A tryptophan stands out among the aromatic side chains of the target site, on a histidine phosphatase family protein from Undibacterium. A 70-residue minibinder lays its third helix and tail against it. All structures and binding outcomes here are computational predictions, not experimental measurements.

Target: MLLHLIRHTRPLIAPGICYGQSDVAVTSSDCSSLAARLKPCWPAHIPVYSSPLQRCTRLADLLHPTPLIDPRIMELNFGHWEMQAWEQISRSEIDAWAADVVHYRPGQQENLVQMAGRVSAFLGDLHATAEPEAVIVCHAGVIKMIAAWENALGSVGIAQRAVQSKDEFSYGCCIDINIVM

Starting binder: PPTPEEEREVERYSDLFREVADRFPPEVFQDPGLREEVLEEMARILGKDRRLIDLLEARWLREELARRFQ

The two are predicted to dock like this:
Amino acid sequence: MLLHLIRHTRPLIAPGICYGQSDVAVTSSDCSSLAARLKPCWPAHIPVYSSPLQRCTRLADLLHPTPLIDPRIMELNFGHWEMQAWEQISRSEIDAWAADVVHYRPGQQENLVQMAGRVSAFLGDLHATAEPEAVIVCHAGVIKMIAAWENALGSVGIAQRAVQSKDEFSYGCCIDINIVM
Amino acid sequence: PPTPEEEREVERYSDLFREVADRFPPEVFQDPGLREEVLEEMARILGKDRRLIDLLEARWLREELARRFQ
């Protein structure tokens, strides 16, 4: 199945702020410009899936009249770190994260194993639709999980592989990935 | 907390620290023993005391979180 993975456009928030699942906005002009560039590249009725966060849904609504909203493709839940500057997060919490990137829960909510689990469940349901391709409007962390995804690997293995990746995904990028179930 | 001079030094050397850190496998920074050896080596490479290296690492780790998962 061919997936067109889109990272949302630039959020309207100061640089260096952790926002995770906080529902930060984007500009309409950035969404319109990106949709105009991408829409001609796909089949006319390609199914579109989106994170429920507005920085994703505002683009998704321009790509399809009825995008399919799925909370399993939201960004990592950074818990109590959200809406703080990364610089203001305590050194002890940053060190705890660095000591166990896979299992530590930044902001005491969600770790990468839990995120890999919900993204894998989404991919399983997506495969069951038998669609040949789909557009997924989501977040950098979700793209990393899908890029690291393998059916036999399990959530821990996917999380470990995602941590090892040095790939960068700019705002508004589109990454094409073939997944095999 | 870092002094204003330490903040200027962190700003000055943060790109170089990242360039050197990127040469190590990511898992090295997850093992306390290997991490310690790498940070001592980075102090030697950069010609800086260990406290500045610790401040540089803290900034680098925060940037890695932001870059990877946001």
């Amino acid at each position: 199945m061919l997936l067109h993975l889109i990272r949302h456009t630039r959020p309207l928030i100061a640089p260096g702020i952790c926002y995770g699942q906080s529902d930060v906005a984007v500009t309409s002009s950035d969404c319109s410009s990106l949709a105009a560039r991408l829409k001609p590249c796909w089949p006319a009725h390609i199914p579109v899936y989106s994170s429920p966060l507005q920085r994703c849904t505002r683009l998704a609504d321009l790509l399809h009249p009825t995008p399919l909203i799925d909370p399993r493709i939201m960004e990592l839940n950074f818990g109590h770190w959200e809406m703080q500057a990364w610089e203001q997060i305590s050194r002890s919490e940053i060190d705890a994260w660095a000591a166990d990137v896979v299992h530590y829960r930044p902001g005491q909510q969600e770790n990468l194993v839990q995120m890999a689990g919900r993204v894998s469940a989404f991919l399983g349901d997506l495969h069951a639709t038998a669609e040949p391709e789909a557009v997924i409007v989501c977040h950098a962390g979700v793209i990393k999980m899908i890029a690291a995804w393998e059916n036999a690997l399990g959530s821990v293995g996917i999380a470990q592989r995602a941590v090892q990746s040095k790939d960068e995904f700019s705002y508004g990028c589109c990454i094409d990935i073939n997944i095999v179930m | 907390p870092p002094t204003p001079e330490e903040e200027r030094e962190v700003e000055r050397y943060s790109d170089l620290f990242r360039e050197v850190a990127d040469r190590f496998p990511p898992e090295v920074f997850q093992d306390p023993g290997l991490r310690e050896e790498v940070l001592e080596e980075m102090a030697r490479i950069l010609g800086k005391d260990r406290r500045l290296i610790d401040l540089l690492e803290a900034r680098w780790l925060r940037e890695e979180l932001a870059r990877r998962f946001q």

Swaps are always in the binder, and the residues they touch are the target's. Each round is compared with the working design, the best so far.

## Round 1: A58D

Ala58, on the third helix, rests against the target's Arg91. The calculation favors aspartate, which enters the working design. Asp58 forms a salt bridge with Arg91, probably worth more than the small nonpolar contact it replaces.

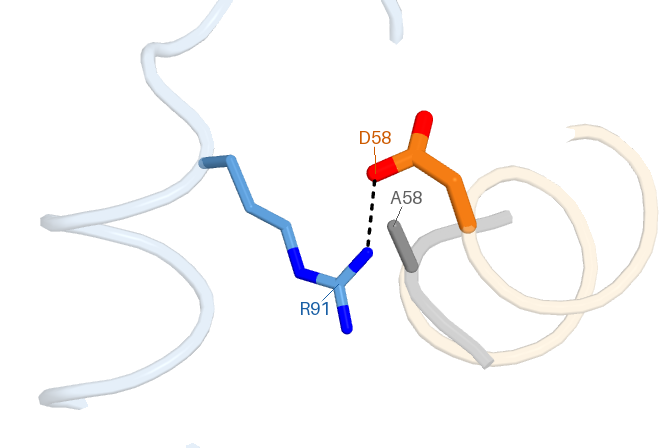
A58D beside the target's Arg91, with the old side chain gray, the new one orange and the target blue. These views use one predicted model apiece and draw its polar contacts as dashes; the text counts only contacts that most of the models share.

## Round 2: R62V and A66E

Arg62 hydrogen-bonds to the backbone of Trp86 and Ile89 and lies along Glu87 and Ile94; Ala66 touches Trp86. The pair is strongly disfavored. The model cannot place the binder reliably, perhaps because valine cannot make those bonds, though a charge beside Trp86 may also hurt.

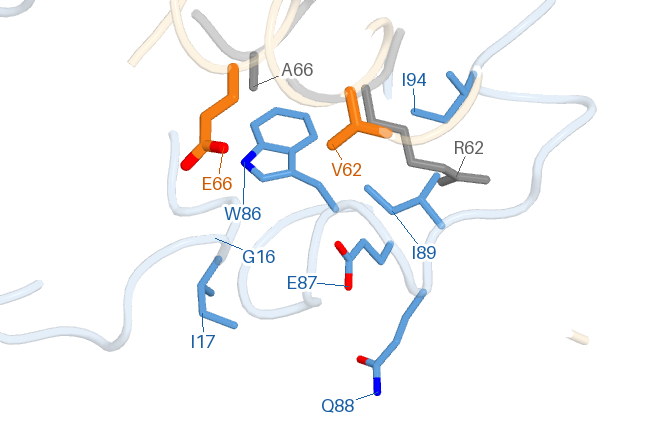
R62V and A66E near the target's Trp86, Glu87, Ile89 and Ile94.

## Round 3: L65Y and R67K

Leu65 contacts Trp97 and Ala98, while Arg67 pairs with Glu168. Predicted binding hardly moves, so neither swap stays. Tyr65 adds Trp86 and a hydrogen bond to Ala98's backbone, and Lys67 preserves the salt bridge; both seem adequate substitutes.

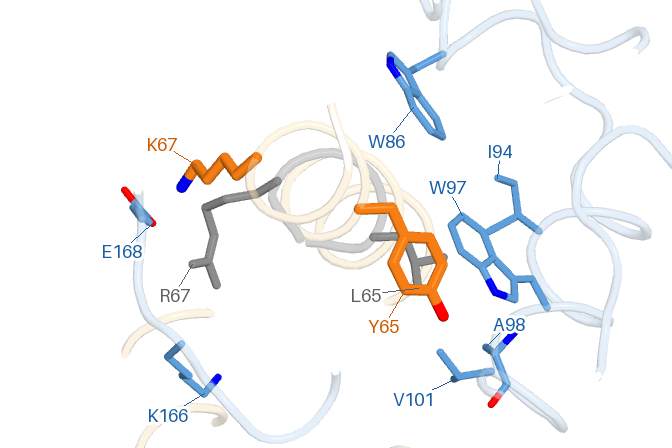
L65Y and R67K with the target's Trp86, Trp97, Ala98 and Glu168.

## Round 4: D31N

Asp31 lies in a binder loop without a lasting target partner. The calculation is indifferent, and aspartate remains. Asparagine finds no partner either, which probably explains the tie.

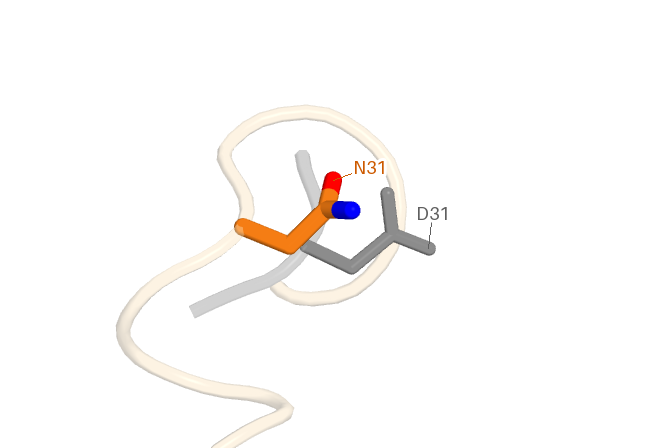
D31N, with no target residue near enough to draw.

## Round 5: L61P and Q70H

Leu61 meets Ile94 and Ala98. The terminal Gln70 hydrogen-bonds to Arg7 through its own backbone, and also to the backbone of Ile17 and Tyr19. By the model, this variant is far less likely to bind. No dependable placement emerges; proline may break the helix, or histidine may upset the terminal bonds.

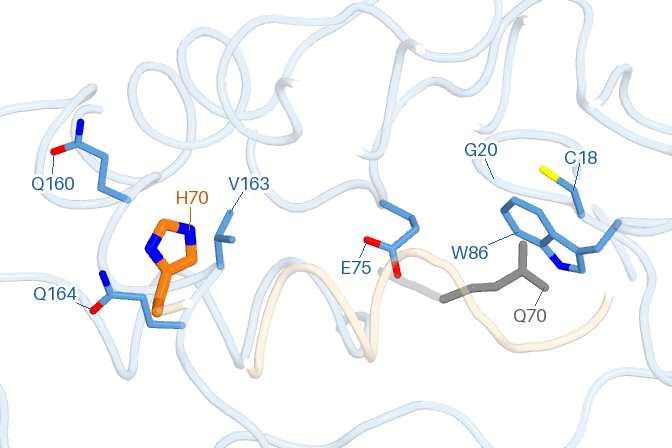
Q70H overlaid on the earlier design's pose, near the target's Cys18, Gly20 and Trp86.

## Round 6: R67N and R68L

At the third helix's end, Arg67 bridges to Glu168 and Arg68 lies against Lys144. The double swap is favored by the calculation and carried forward. Asn67 only grazes Lys144 and Glu168, Leu68 meets Val163, and the binder's Phe69 gains Phe78. Less positive charge near Lys144 may help, though this round cannot apportion credit.

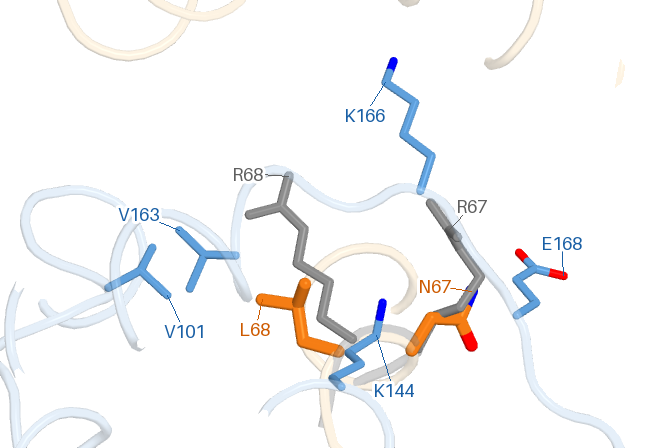
R67N and R68L with the target's Lys144, Val163 and Glu168.

## Round 7: D58G and L61K

Asp58 holds the Arg91 salt bridge, and Leu61 covers Ile94 and Ala98. The calculation disfavors the change. Gly58 scarcely reaches Arg91, while Lys61 pairs with Asp95 but brings its charge close to Arg91. The lost bridge, repulsion and glycine's flexibility could each contribute.

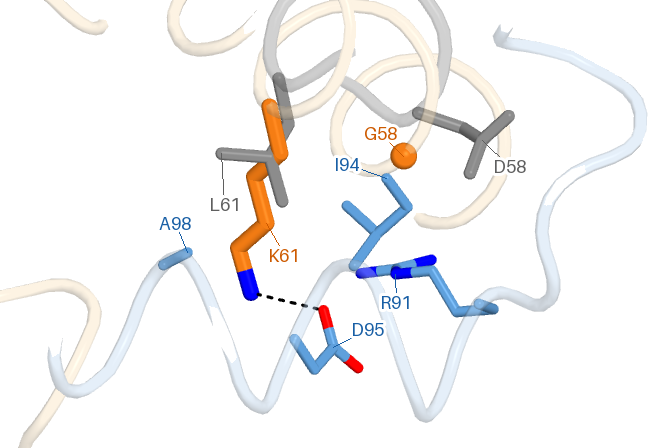
D58G and L61K beside the target's Arg91, Ile94, Asp95 and Ala98.

## Round 8: A66H and F69Y

Ala66 abuts Trp86; the tail's Phe69 sits among Phe78, Trp97, Leu112 and Gly141. Binding becomes less likely in the model. His66 adds a hydrogen bond to Trp86, while Tyr69 trades Trp97 and Gly141 for Leu76. A hydroxyl may suit this greasy pocket poorly, but histidine could share the blame.

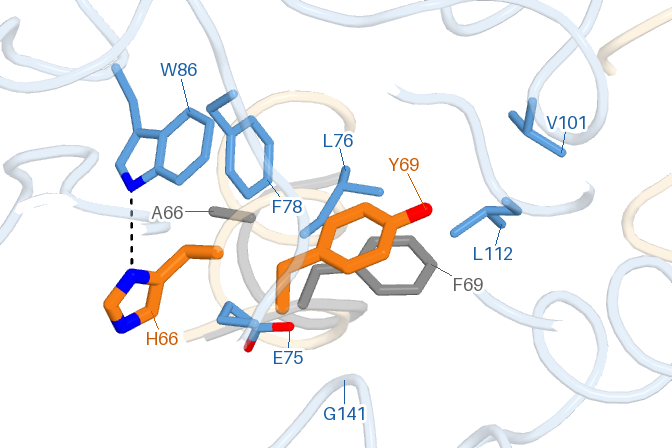
A66H and F69Y among the target's Leu76, Phe78, Trp86 and Leu112.

## Round 9: D22N

Asp22, on the first helix, now just brushes Lys166. The prediction is essentially unchanged, and the swap is dropped. Asn22 has no persistent contact, suggesting that the charge contributes little.

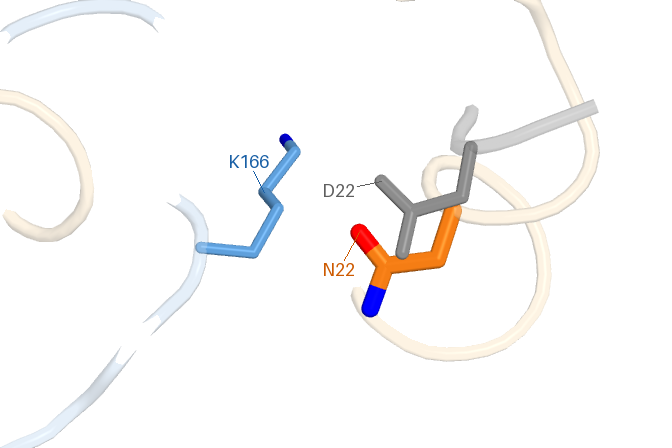
D22N near the target's Lys166.

## Round 10: D58E and F69H

Asp58 pairs with Arg91, and Phe69 occupies the Phe78 pocket. This combination is disfavored by the calculation. Glu58 retains the bridge, whereas His69 touches Leu76, Phe78 and Leu112 but loses Trp97 and Gly141. The more polar ring is the likelier cause, although it is not tested alone.

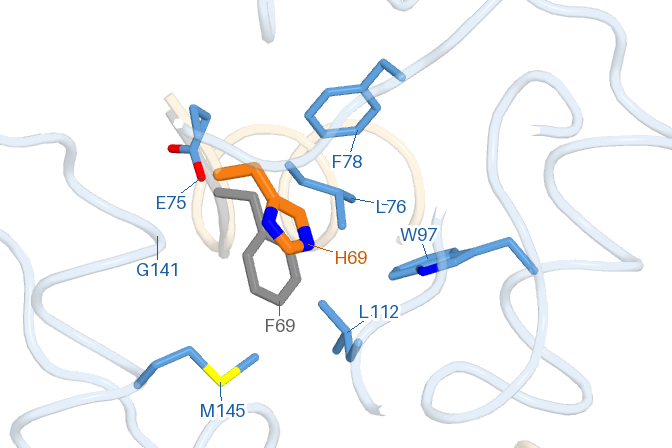
F69H among the target's Leu76, Phe78, Trp97 and Leu112.

## Round 11: R62M

Arg62 grips the backbone of Trp86 and Ile89. With methionine, the model finds binding far less likely and settles on no trustworthy arrangement. A long side chain without hydrogen-bond donors apparently cannot do the job.

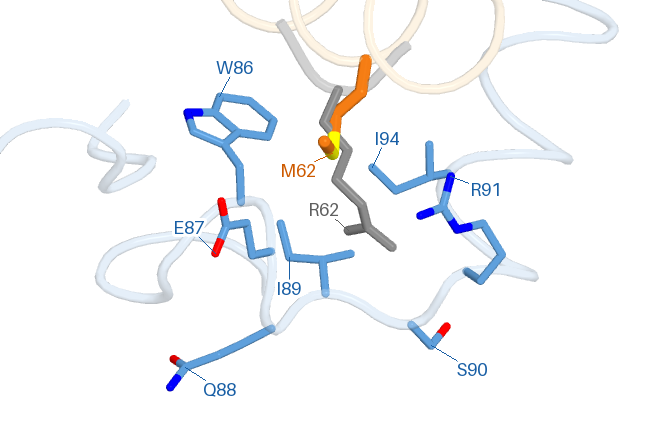
R62M beside the target's Trp86, Glu87, Ile89 and Ile94.

## Round 12: R62K and A66Y

Arg62 and Ala66 both engage Trp86, by hydrogen bond and nonpolar contact respectively. The calculation heavily disfavors the pair. Lys62 still bonds to Ile89's backbone but no longer to Trp86's, and Tyr66 leans on Trp86. Lysine probably cannot span both sites as arginine does; tyrosine's bulk may also cost something.

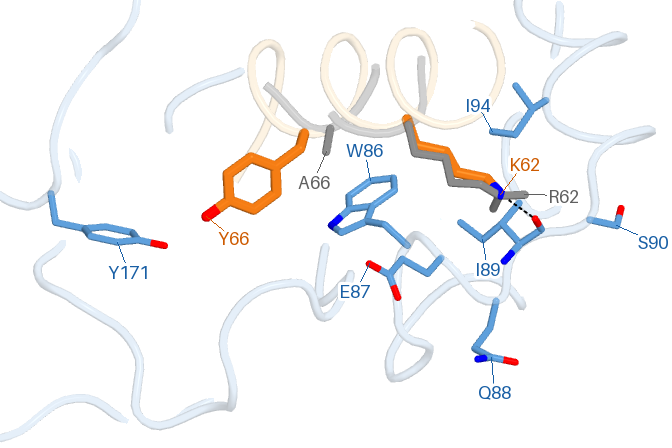
R62K and A66Y with the target's Trp86, Ile89 and Ile94.

## Round 13: L65E

Leu65 nestles against Ile94, Trp97 and Ala98. Glutamate makes predicted binding much less likely. Only the Trp97 contact survives, and stripping water from a carboxylate on this nonpolar surface is presumably expensive.

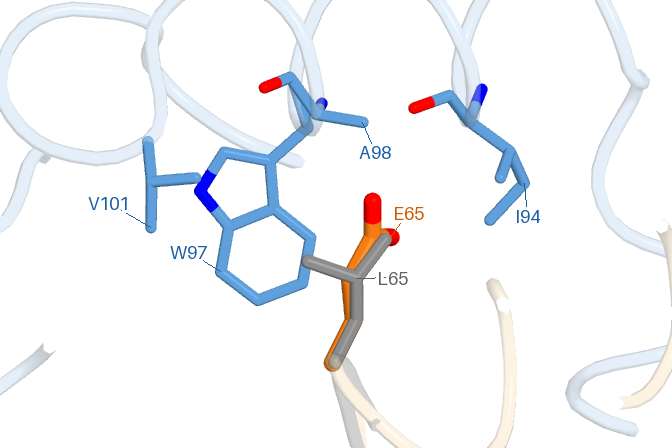
L65E facing the target's Ile94, Trp97 and Ala98.

## Round 14: L65I and L68F

Leu65 covers that same patch, and Leu68 touches Val163. The model calls it roughly even, so both leucines stay. Ile65 reaches Phe78, Trp81, Trp86 and Trp97, while Phe68 spreads over Gly141, Lys144, Ala162 and Val163. Other hydrophobic shapes seem tolerated, but the broader contact brings no evident advantage.

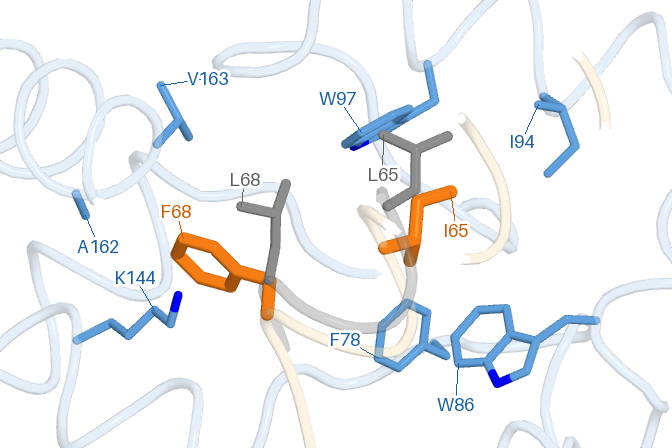
L65I and L68F with the target's Phe78, Trp86, Trp97, Lys144 and Val163.

## Round 15: L65S

Leu65 again starts against Ile94, Trp97 and Ala98. The calculation disfavors serine. It touches Trp86 and Trp97, and the binder's Leu61 loses Ala98. A small polar residue probably covers the patch poorly, though without glutamate's charge penalty.

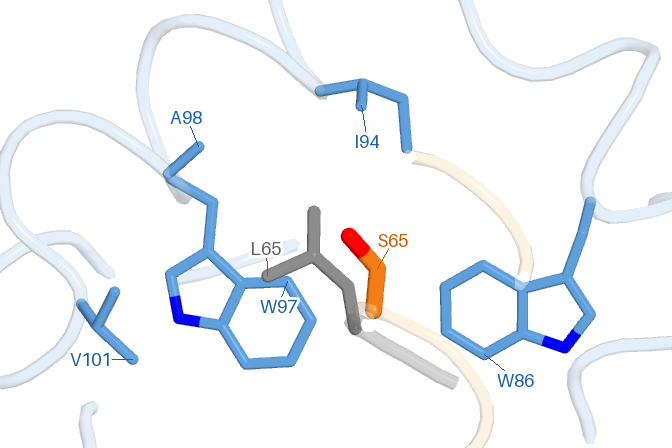
L65S near the target's Trp86, Ile94, Trp97 and Ala98.

## Round 16: R62H

Arg62 extends along Glu87 and Ile94 to its backbone partners. Histidine is sharply disfavored by the model. No convincing complex results, plausibly because the short ring cannot reproduce arginine's reach.

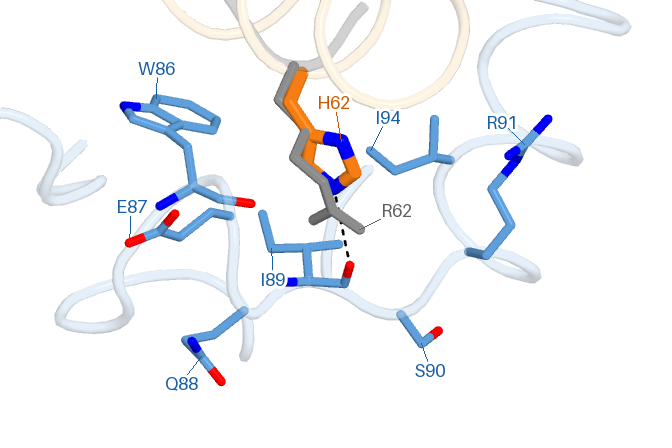
R62H beside the target's Trp86, Glu87, Ile89 and Ile94.

## Round 17: D22Q and L39I

Asp22 skims Lys166, and Leu39, on the second helix, has no regular target contact. The pair is more likely to bind, by the model, and joins the working design. Neither new residue engages the target steadily, so the contacts leave this gain unexplained.

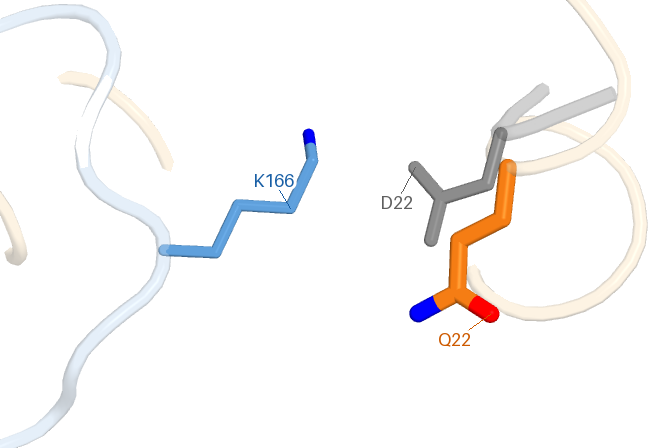
D22Q near the target's Lys166.

## Round 18: N67R

Asn67 makes only glancing contact with Lys144. The calculation favors restoring arginine, and it is kept. Arg67 lies against Glu168 despite the nearby positive Lys144; in a binder loop, Pro26 gains Lys166, and Phe29 and Gln30 gain Val101. These contacts may outweigh the repulsion, and the result hints that R68L drove the gain in round 6.

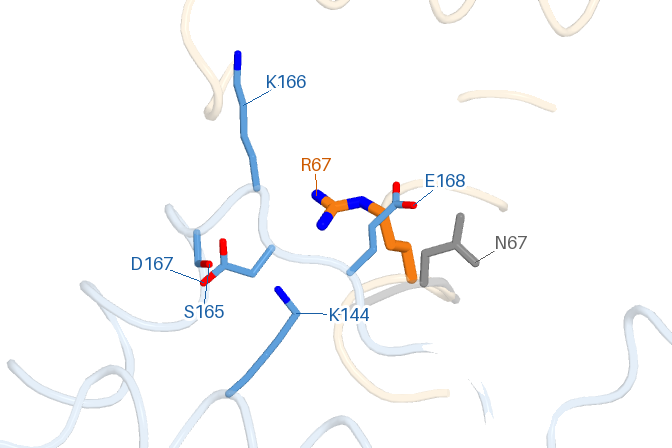
N67R with the target's Lys144, Lys166 and Glu168.

The best design overall comes from round 18. It carries D22Q, L39I, A58D and R68L, and the model finds it far more likely to bind than the start, with a confidently predicted interface.

Final binder: PPTPEEEREVERYSDLFREVAQRFPPEVFQDPGLREEVIEEMARILGKDRRLIDLLEDRWLREELARLFQ

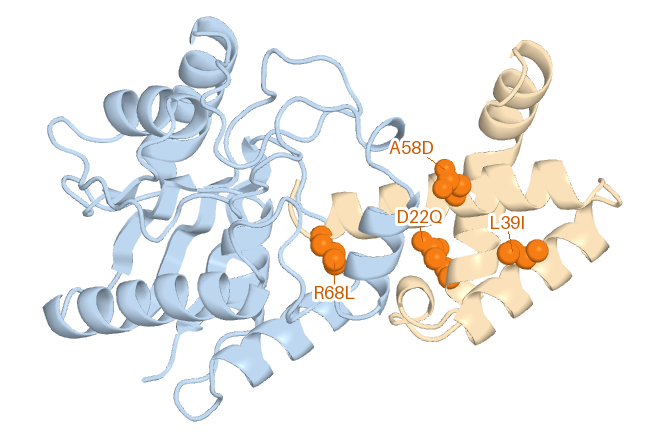
The final complex, with the target pale blue, the binder pale orange and side chains that differ from the start as orange spheres.

## What the target wants

The predictions favor arginine at binder position 62, bonded to the backbone of the target's Trp86 and Ile89; every variant lacking it is strongly disfavored. They also favor aspartate at 58 opposite Arg91, a sizeable hydrophobic residue at 65 against Trp97, and arginine at 67 beside Glu168. A nonpolar residue probably suits 68, although Leu68 shows no steady contact in the final complex.

The binder's Leu61, Ala66, Phe69 and Gln70 also look worth keeping, though they change only in paired swaps. Phe69 fills the pocket around the target's Phe78 and Leu112, while Gln70 ties the tail to Arg7, Ile17 and Tyr19. The calculation argues against acidic or small polar residues at 65 and, less certainly, against polar rings at 69, larger residues at 66, and glycine or proline in the third helix.